# A minibinder against bacterial holo-[acyl-carrier-protein] synthase

This site on bacterial holo-[acyl-carrier-protein] synthase posed a problem of mixed chemistry. Arginine-rich helices ran beside aromatic and aliphatic side chains and a tryptophan-bearing loop, so a binder had to cover greasy surface without stranding charges away from water.

Target sequence: MIRAVGVDSIEIERIERAVGRWGERFLNRMFRPGEIDYCRSRPRPYQHYGARFAAKEACMKCLGRGVWGGMAFREIETVRDKDGRPGLVLHGYAGEAFENSGATHLHLSLTHTETTATALVVMETREPGRPNKRFES

Starting minibinder, 70 residues: EKYEELVEEFLESLAEIEGNESAEEFYSKFKRYEIDGITYYEFNGKLYSSKEVVARYMPDDEWNEILRLQ

Backbone model:
């Protein structure tokens, strides 16, 4: 059962300007070390920072609480599995909010243009033995 | 104070990436209060001191740096 969907887009130039103005302090406030390491490894880091920031915002929309509800951006981490697929790991209050929601899975998709990064997050509950209404009714 | 400076810097960086046309428009999403010369920030109906905002939203090395200076 899908519990929520969140989407967010960001202008990549805004991330680039923020990094240029505040440097490492901005990065460390918004991203975890693993996210920073990955983005820096790429030929065009700012689209990857933008996508990960959009993922944090999209995830907050799914949880129904934003940064002003007590979630730090660093608590919502984009990771990659062994096949390179993006996913989310939640920490701290974001992790607690997810557990308390009754949802079991978060799915992440990322994309970008030259100017915009976008993230889509789907929050779902997978329960053992879903009711099959066609079968039971 | 030093905590307030960190909080204002953090909020300014958020205003930059959110693309608000004015700082007042961005800051209208939360309220700032001064009580007995101390600045507080209201989020979702709760008041937070500058120290609480730093502790909540910033990495431990900024927090540890502040503690070392005190």
């Amino acid at each position: 059962m899908i519990r929520a969907v969140g989407v967010d887009s960001i202008e990549i130039e805004r991330i680039e300007r923020a990094v240029g103005r505040w440097g490492e302090r901005f990065l460390n406030r918004m991203f975890r070390p693993g996210e920073i390491d990955y983005c820096r490894s790429r030929p065009r880091p700012y689209q990857h920072y933008g996508a990960r920031f959009a993922a944090k915002e999209a995830c907050m929309k799914c949880l129904g609480r934003g940064v002003w509800g007590g979630m730090a951006f660093r608590e919502i981490e984009t990771v990659r599995d062994k096949d390179g697929r993006p996913g989310l790991v939640l920490h701290g209050y974001a992790g607690e909010a997810f557990e308390n929601s009754g949802a079991t899975h978060l799915h992440l998709s990322l994309t970008h243009t030259e100017t915009t990064a976008t993230a889509l997050v789907v929050m779902e509950t997978r329960e053992p033995g879903r009711p099959n209404k066609r079968f039971e009714s | 104070e030093k905590y307030e400076e960190l909080v204002e810097e953090f909020l300014e960086s958020l205003a930059e990436i959110e693309g608000n046309e004015s700082a007042e428009e961005f800051y209208s999403k939360f309220k700032r209060y001064e009580i007995d010369g101390i600045t507080y920030y209201e989020f979702n109906g709760k008041l937070y001191s500058s120290k609480e905002v730093v502790a909540r939203y910033m990495p431990d090395d900024e927090w540890n740096e502040i503690l070392r200076l005190q």

All structures and binding effects described here were predicted, and none was measured. Each mutant was compared with the template, meaning the best design up to that point.

## The end of helix 1 and the outlying contacts

When E18W and Y27K were modeled, the complex was stabilized. Binder Glu18, at the end of helix 1, had made a backbone hydrogen bond to target Arg14 but sat close to the like charge of target Glu57. Tryptophan instead lay against that glutamate and hydrogen-bonded to it, plausibly turning repulsion into attraction. Binder position 27, in helix 2, made no lasting contact either way, though neither replacement was tested alone. Both entered the template.

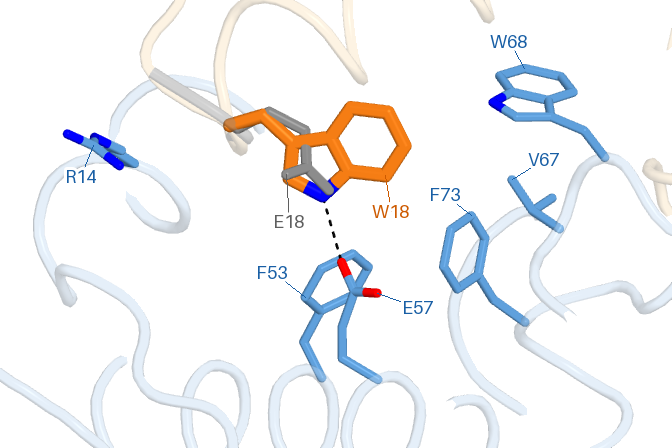
E18W near target Arg14, Glu57 and Val67, with the old side chain gray, the new one orange and target residues blue. In every panel, a dashed line is a polar contact in that particular model; the text goes by what most predictions agree on, which may be fewer bonds.

F30L with E62F produced much weaker predicted binding. The binder's loop residue Phe30 had rested on target Trp68, and its Glu62, in helix 4, had formed a salt bridge with target Arg29. Neither new side chain held on to the target, so an aromatic contact and a charge pair disappeared together.

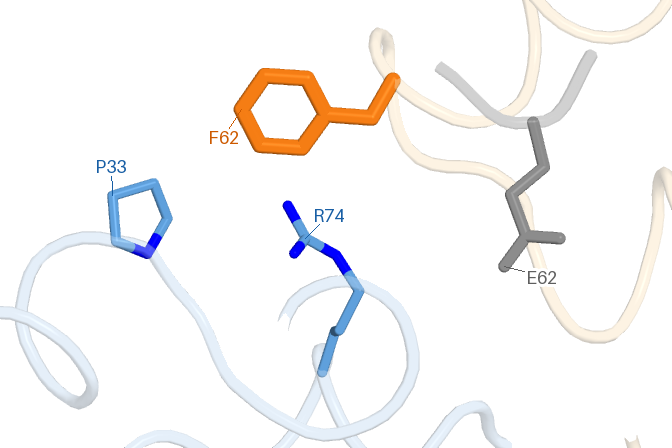
E62F with target Pro33 and Arg74, the old binder superimposed on the new pose.

For F10Y with P59L, the prediction was weaker binding than the template's. In binder helix 1, Tyr10 kept target Met30 but lost target Trp68, perhaps because a hydroxyl suited this greasy spot poorly. The binder's loop residue Pro59 had fitted against target Asn28, Arg29 and Arg74, whereas leucine only grazed the last.

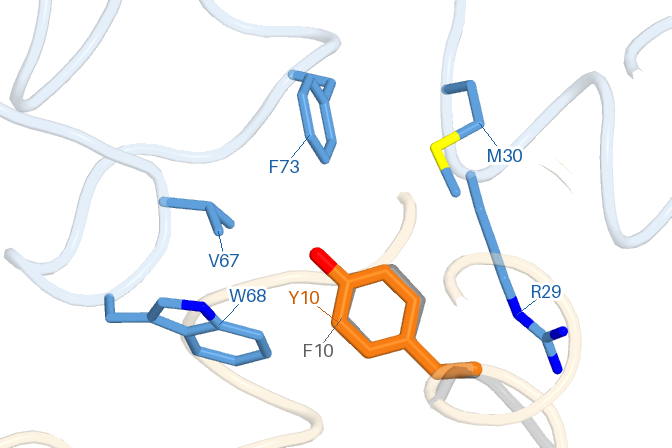
F10Y among target Arg29, Met30, Trp68 and Phe73.

## Helix 3 and the target's tryptophan loop

Modeling W18Y with R56H destabilized the complex. Binder Tyr18 preserved the packing and hydrogen bond with target Glu57. In binder helix 3, His56 exchanged the arginine's contact with target Tyr93 for packing and a hydrogen bond at the backbone of target Gly70. These contacts did not explain the decline.

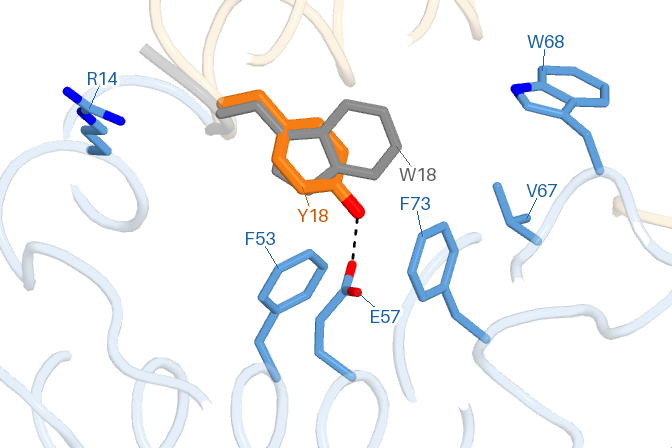
W18Y beside target Arg14, Phe53 and Glu57.

What S13M and Y57D produced was weaker computed binding. In helix 1, binder Met13 reached further than serine, adding target Arg25, Arg29 and Met30. Binder Tyr57, however, had lain along the target loop, hydrogen-bonding to its backbone at Val67 and Gly70, and the short, charged aspartate scarcely reached it. That loss in helix 3 probably outweighed any gain.

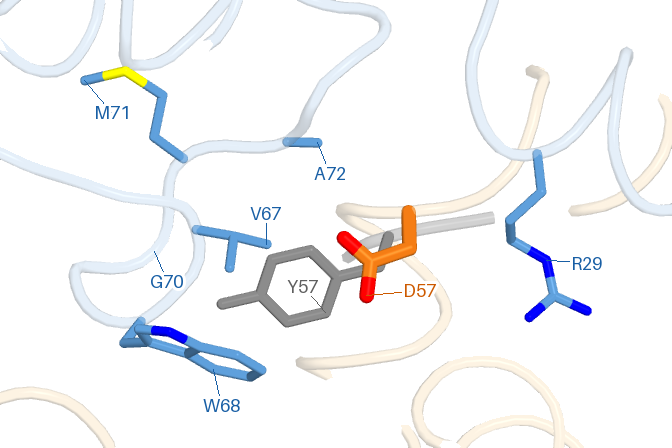
Y57D against the target loop, including Val67, Gly70 and Ala72.

With F43M and P59L modeled, the complex became less stable. Binder Met43, in strand 2, still met target Trp68, but binder Leu59 had no persistent contact. As in the earlier P59L mutant, the salt bridge from binder Glu62 to target Arg29 vanished, suggesting that the rigid proline helped position the following helix.

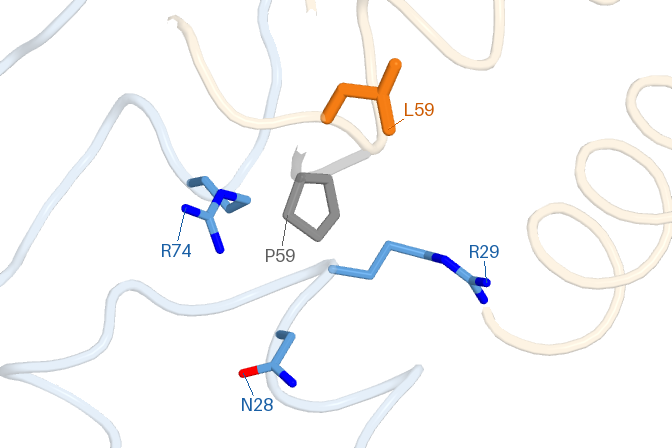
P59L facing target Asn28, Arg29 and Arg74.

## Along helix 1

L14N with G19I gave far weaker predicted binding. Binder Leu14 had nestled among target Met30, Trp68 and Phe73, while binder Gly19, just past the helix, brushed target Arg14. The mutant could not be placed reliably. Burying a polar amide could have been responsible, as could forcing a branched residue into a glycine turn.

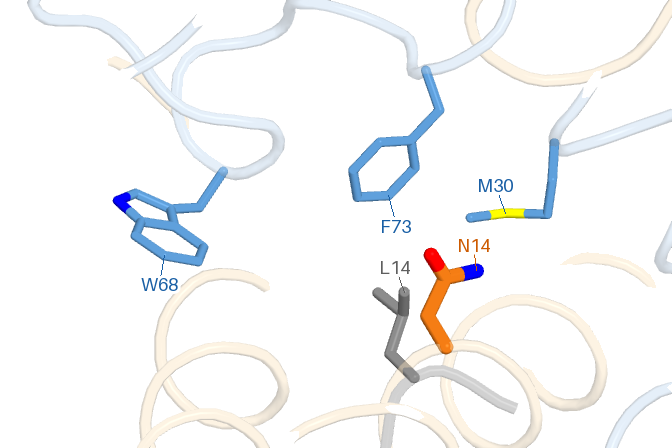
L14N with target Met30, Trp68 and Phe73.

For E12R with D61S, predicted binding was essentially unchanged, and the template stayed. Binder Arg12 gave up the glutamate's salt bridge to target Arg21 and only skimmed target Trp22, while binder position 61, in helix 4, had no steady partner before or after. Tolerance of a charge reversal suggested that this bridge contributed little.

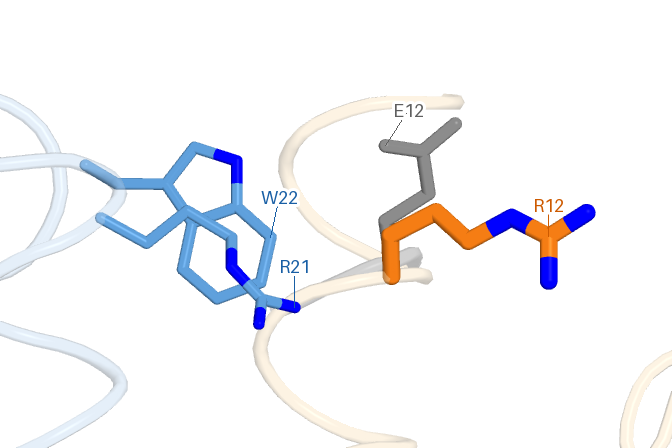
E12R beside target Arg21 and Trp22.

When S13Q and F26Y were modeled together, the complex gained stability. Binder Gln13 retained the serine's packing against target Trp22 and Phe26 and was long enough to touch and hydrogen-bond to target Arg29. The binder's own Phe26, in helix 2, had lacked a steady contact, but as tyrosine it hydrogen-bonded to target Trp68. Either new bond might have accounted for the gain, and both replacements joined the template.

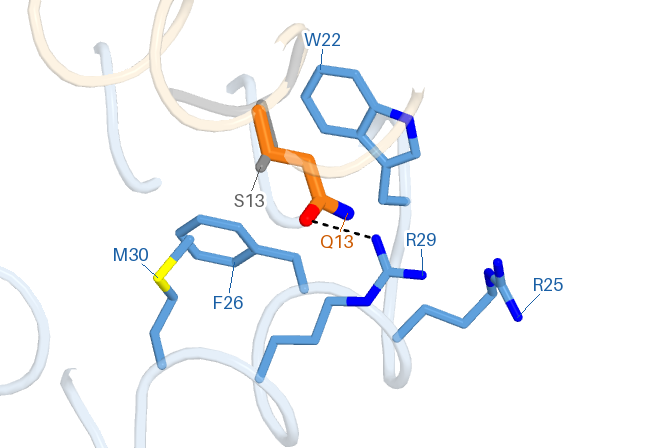
S13Q among target Trp22, Phe26 and Arg29.

## The rim and the aromatic contacts

Y48W with N64E left computed binding about where it was, and neither was kept. Binder Trp48, in strand 3, came just within reach of target Trp68 and Gly70, and binder position 64, in helix 4, remained uninvolved. Both were probably too peripheral to matter much.

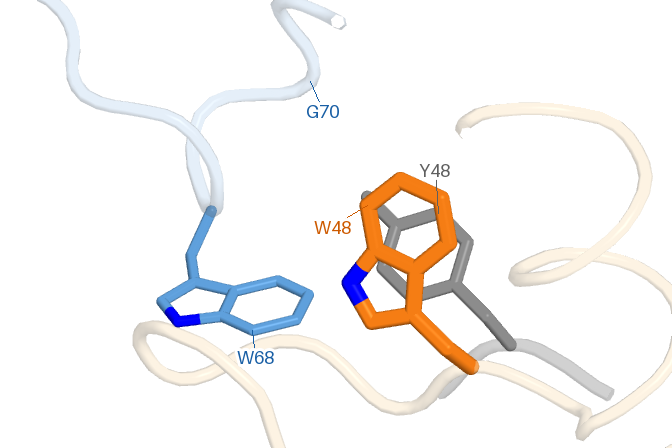
Y48W near target Trp68 and Gly70.

The prediction for E16I with R56K was little change from the template, which was retained. In helix 1, binder Ile16 replaced a salt bridge to target Arg17 with nonpolar packing on the same residue. Binder Lys56 reproduced the arginine's interactions in this template, a hydrogen bond to the backbone of target Gly70 and a salt bridge to target Glu75, so either cation seemed adequate.

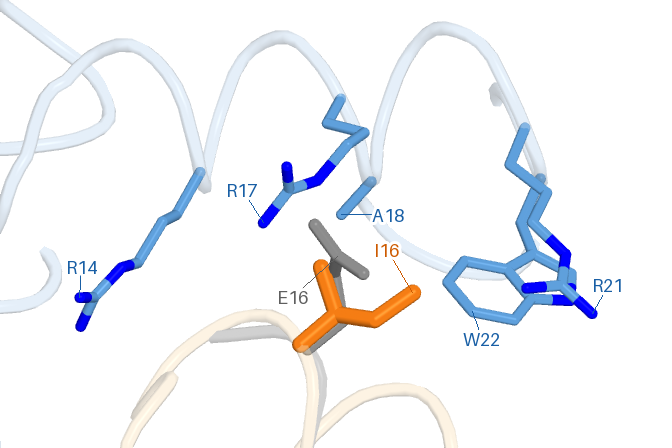
E16I beside target Arg17, Ala18 and Trp22.

Once F43H and Y57F were modeled, the complex was strongly destabilized. Binder His43 still lay against target Trp68. Binder Phe57, lacking the hydroxyl, lost the hydrogen bonds and packing along the target loop and settled against target Arg29. Binder Leu14, Tyr26 and Asn44 also let go of target Trp68. The hydroxyl may have held this whole region in register, although the histidine could have shared the blame.

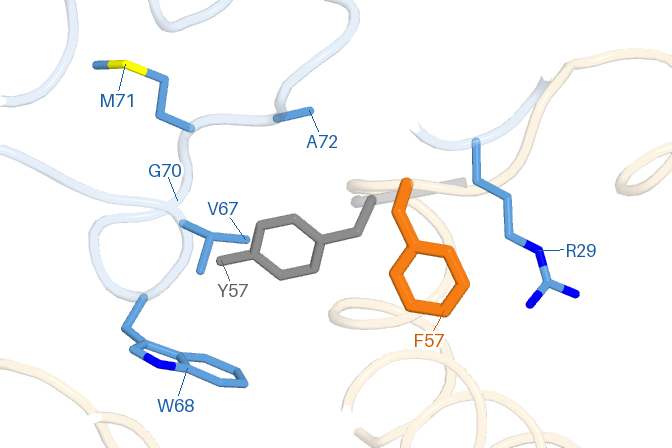
Y57F with target Arg29 and the loop from Val67 to Ala72.

## Helix 1 and the binder's loops

What E16I and I17L produced was roughly unaltered predicted binding, and they were not carried forward. Binder Ile16 again traded its salt bridge for packing. Binder Leu17 kept the isoleucine's contacts with target Phe26 and Phe53, adding target Met30 and a backbone hydrogen bond to target Arg14. The pocket apparently accepted either aliphatic shape.

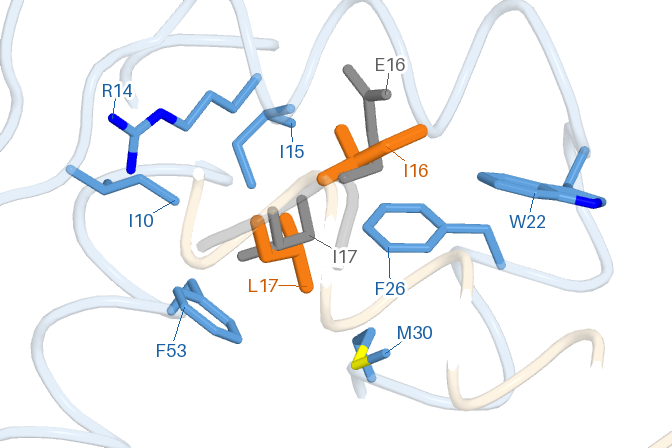
I17L and E16I with target Arg14, Trp22, Phe26, Met30 and Phe53.

For E16I with F30I, computed binding was about level with the template, which again stayed. Binder Ile16 touched only target Trp22, and binder Ile30 lost the phenylalanine's contact with target Trp68. That contact thus looked dispensable, which pointed to E62F as the likelier cause of the earlier large drop with F30L, without proving it.

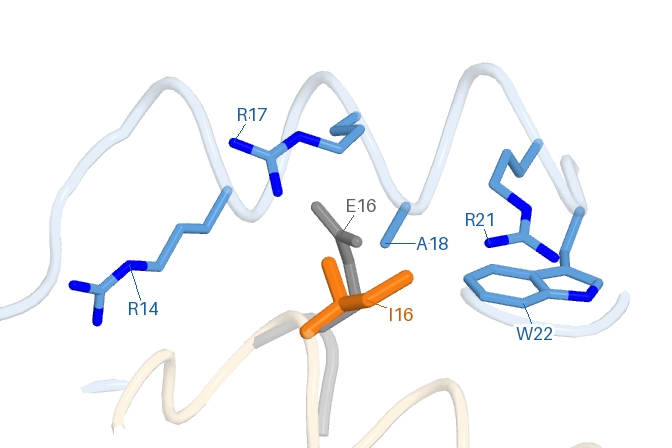
E16I near target Arg17, Arg21 and Trp22.

When G19W and P59T were modeled, the complex lost a great deal of stability. No trustworthy pose emerged, so the new contacts could not be read. Binder Gly19 had sat near target Arg14, and binder Pro59 against target Asn28, Arg29 and Arg74. Glycine and proline both have unusual backbone preferences, and replacing them may have distorted either loop.

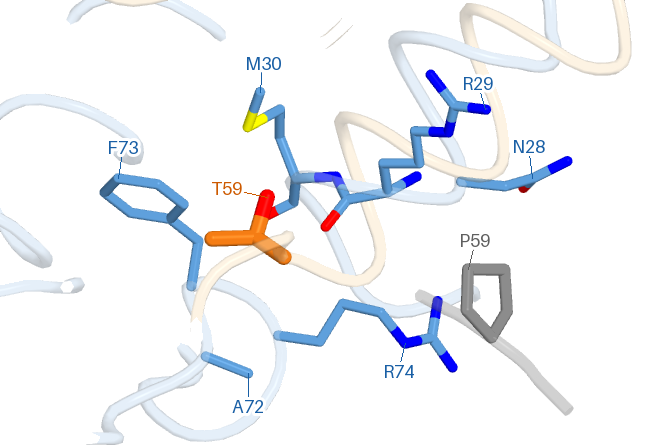
P59T with target Asn28, Arg29 and Arg74, the mutant superimposed on the template's pose.

F10R with I17L yielded much weaker predicted binding. Binder Phe10 had packed among target Met30, Trp68 and Phe73, whereas arginine made only glancing contacts. Binder Leu17 remained well surrounded by hydrophobic residues and had been tolerated before, so the likelier cause was a charge introduced into a nonpolar patch.

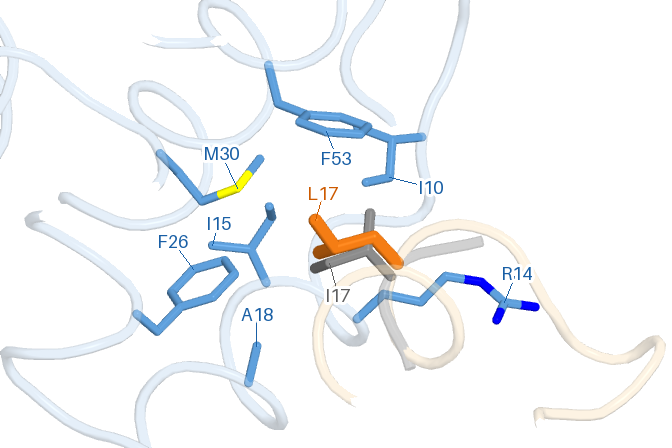
I17L among target Ile10, Ile15, Phe26, Met30 and Phe53.

## The whole interface

The best design carried E18W, Y27K, S13Q and F26Y. It was predicted to bind far better than the starting design, with a confidently modeled interface.

Final sequence: EKYEELVEEFLEQLAEIWGNESAEEYKSKFKRYEIDGITYYEFNGKLYSSKEVVARYMPDDEWNEILRLQ

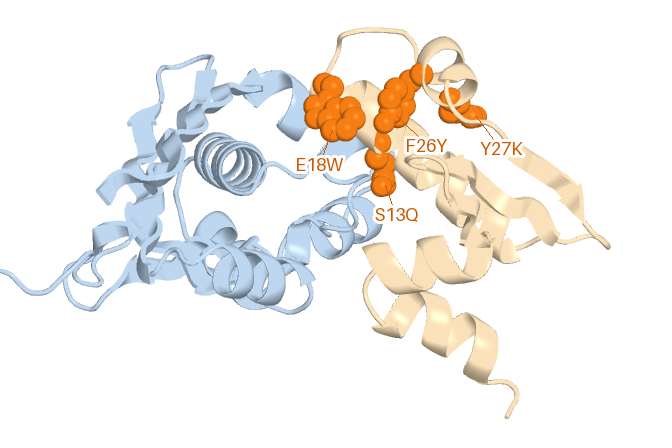
The final complex, with the target pale blue, the binder pale orange and side chains that differ from the start as orange spheres.

The predictions favored a hydrophobic face on binder helix 1, with Phe10, Leu14 and isoleucine or leucine at 17 covering the target's aromatic patch. Binder Trp18 suited the spot beside target Glu57, and binder Gln13 and Tyr26, favored as a pair, supplied hydrogen bonds to target Arg29 and Trp68. Binder Tyr57 appeared to anchor the target loop through both ring and hydroxyl, while binder Pro59 and an acidic residue at 62 engaged the region around target Arg29. The salt bridges from binder positions 12 and 16 seemed optional.

Because replacements came in pairs, these assignments remained inferences. On that footing, the predictions argued against polar or charged side chains at binder positions 10 and 14, an acid at 18, loss of the tyrosine at 57 or the carboxylate at 62, and disturbing the binder's loop residues Gly19 and Pro59.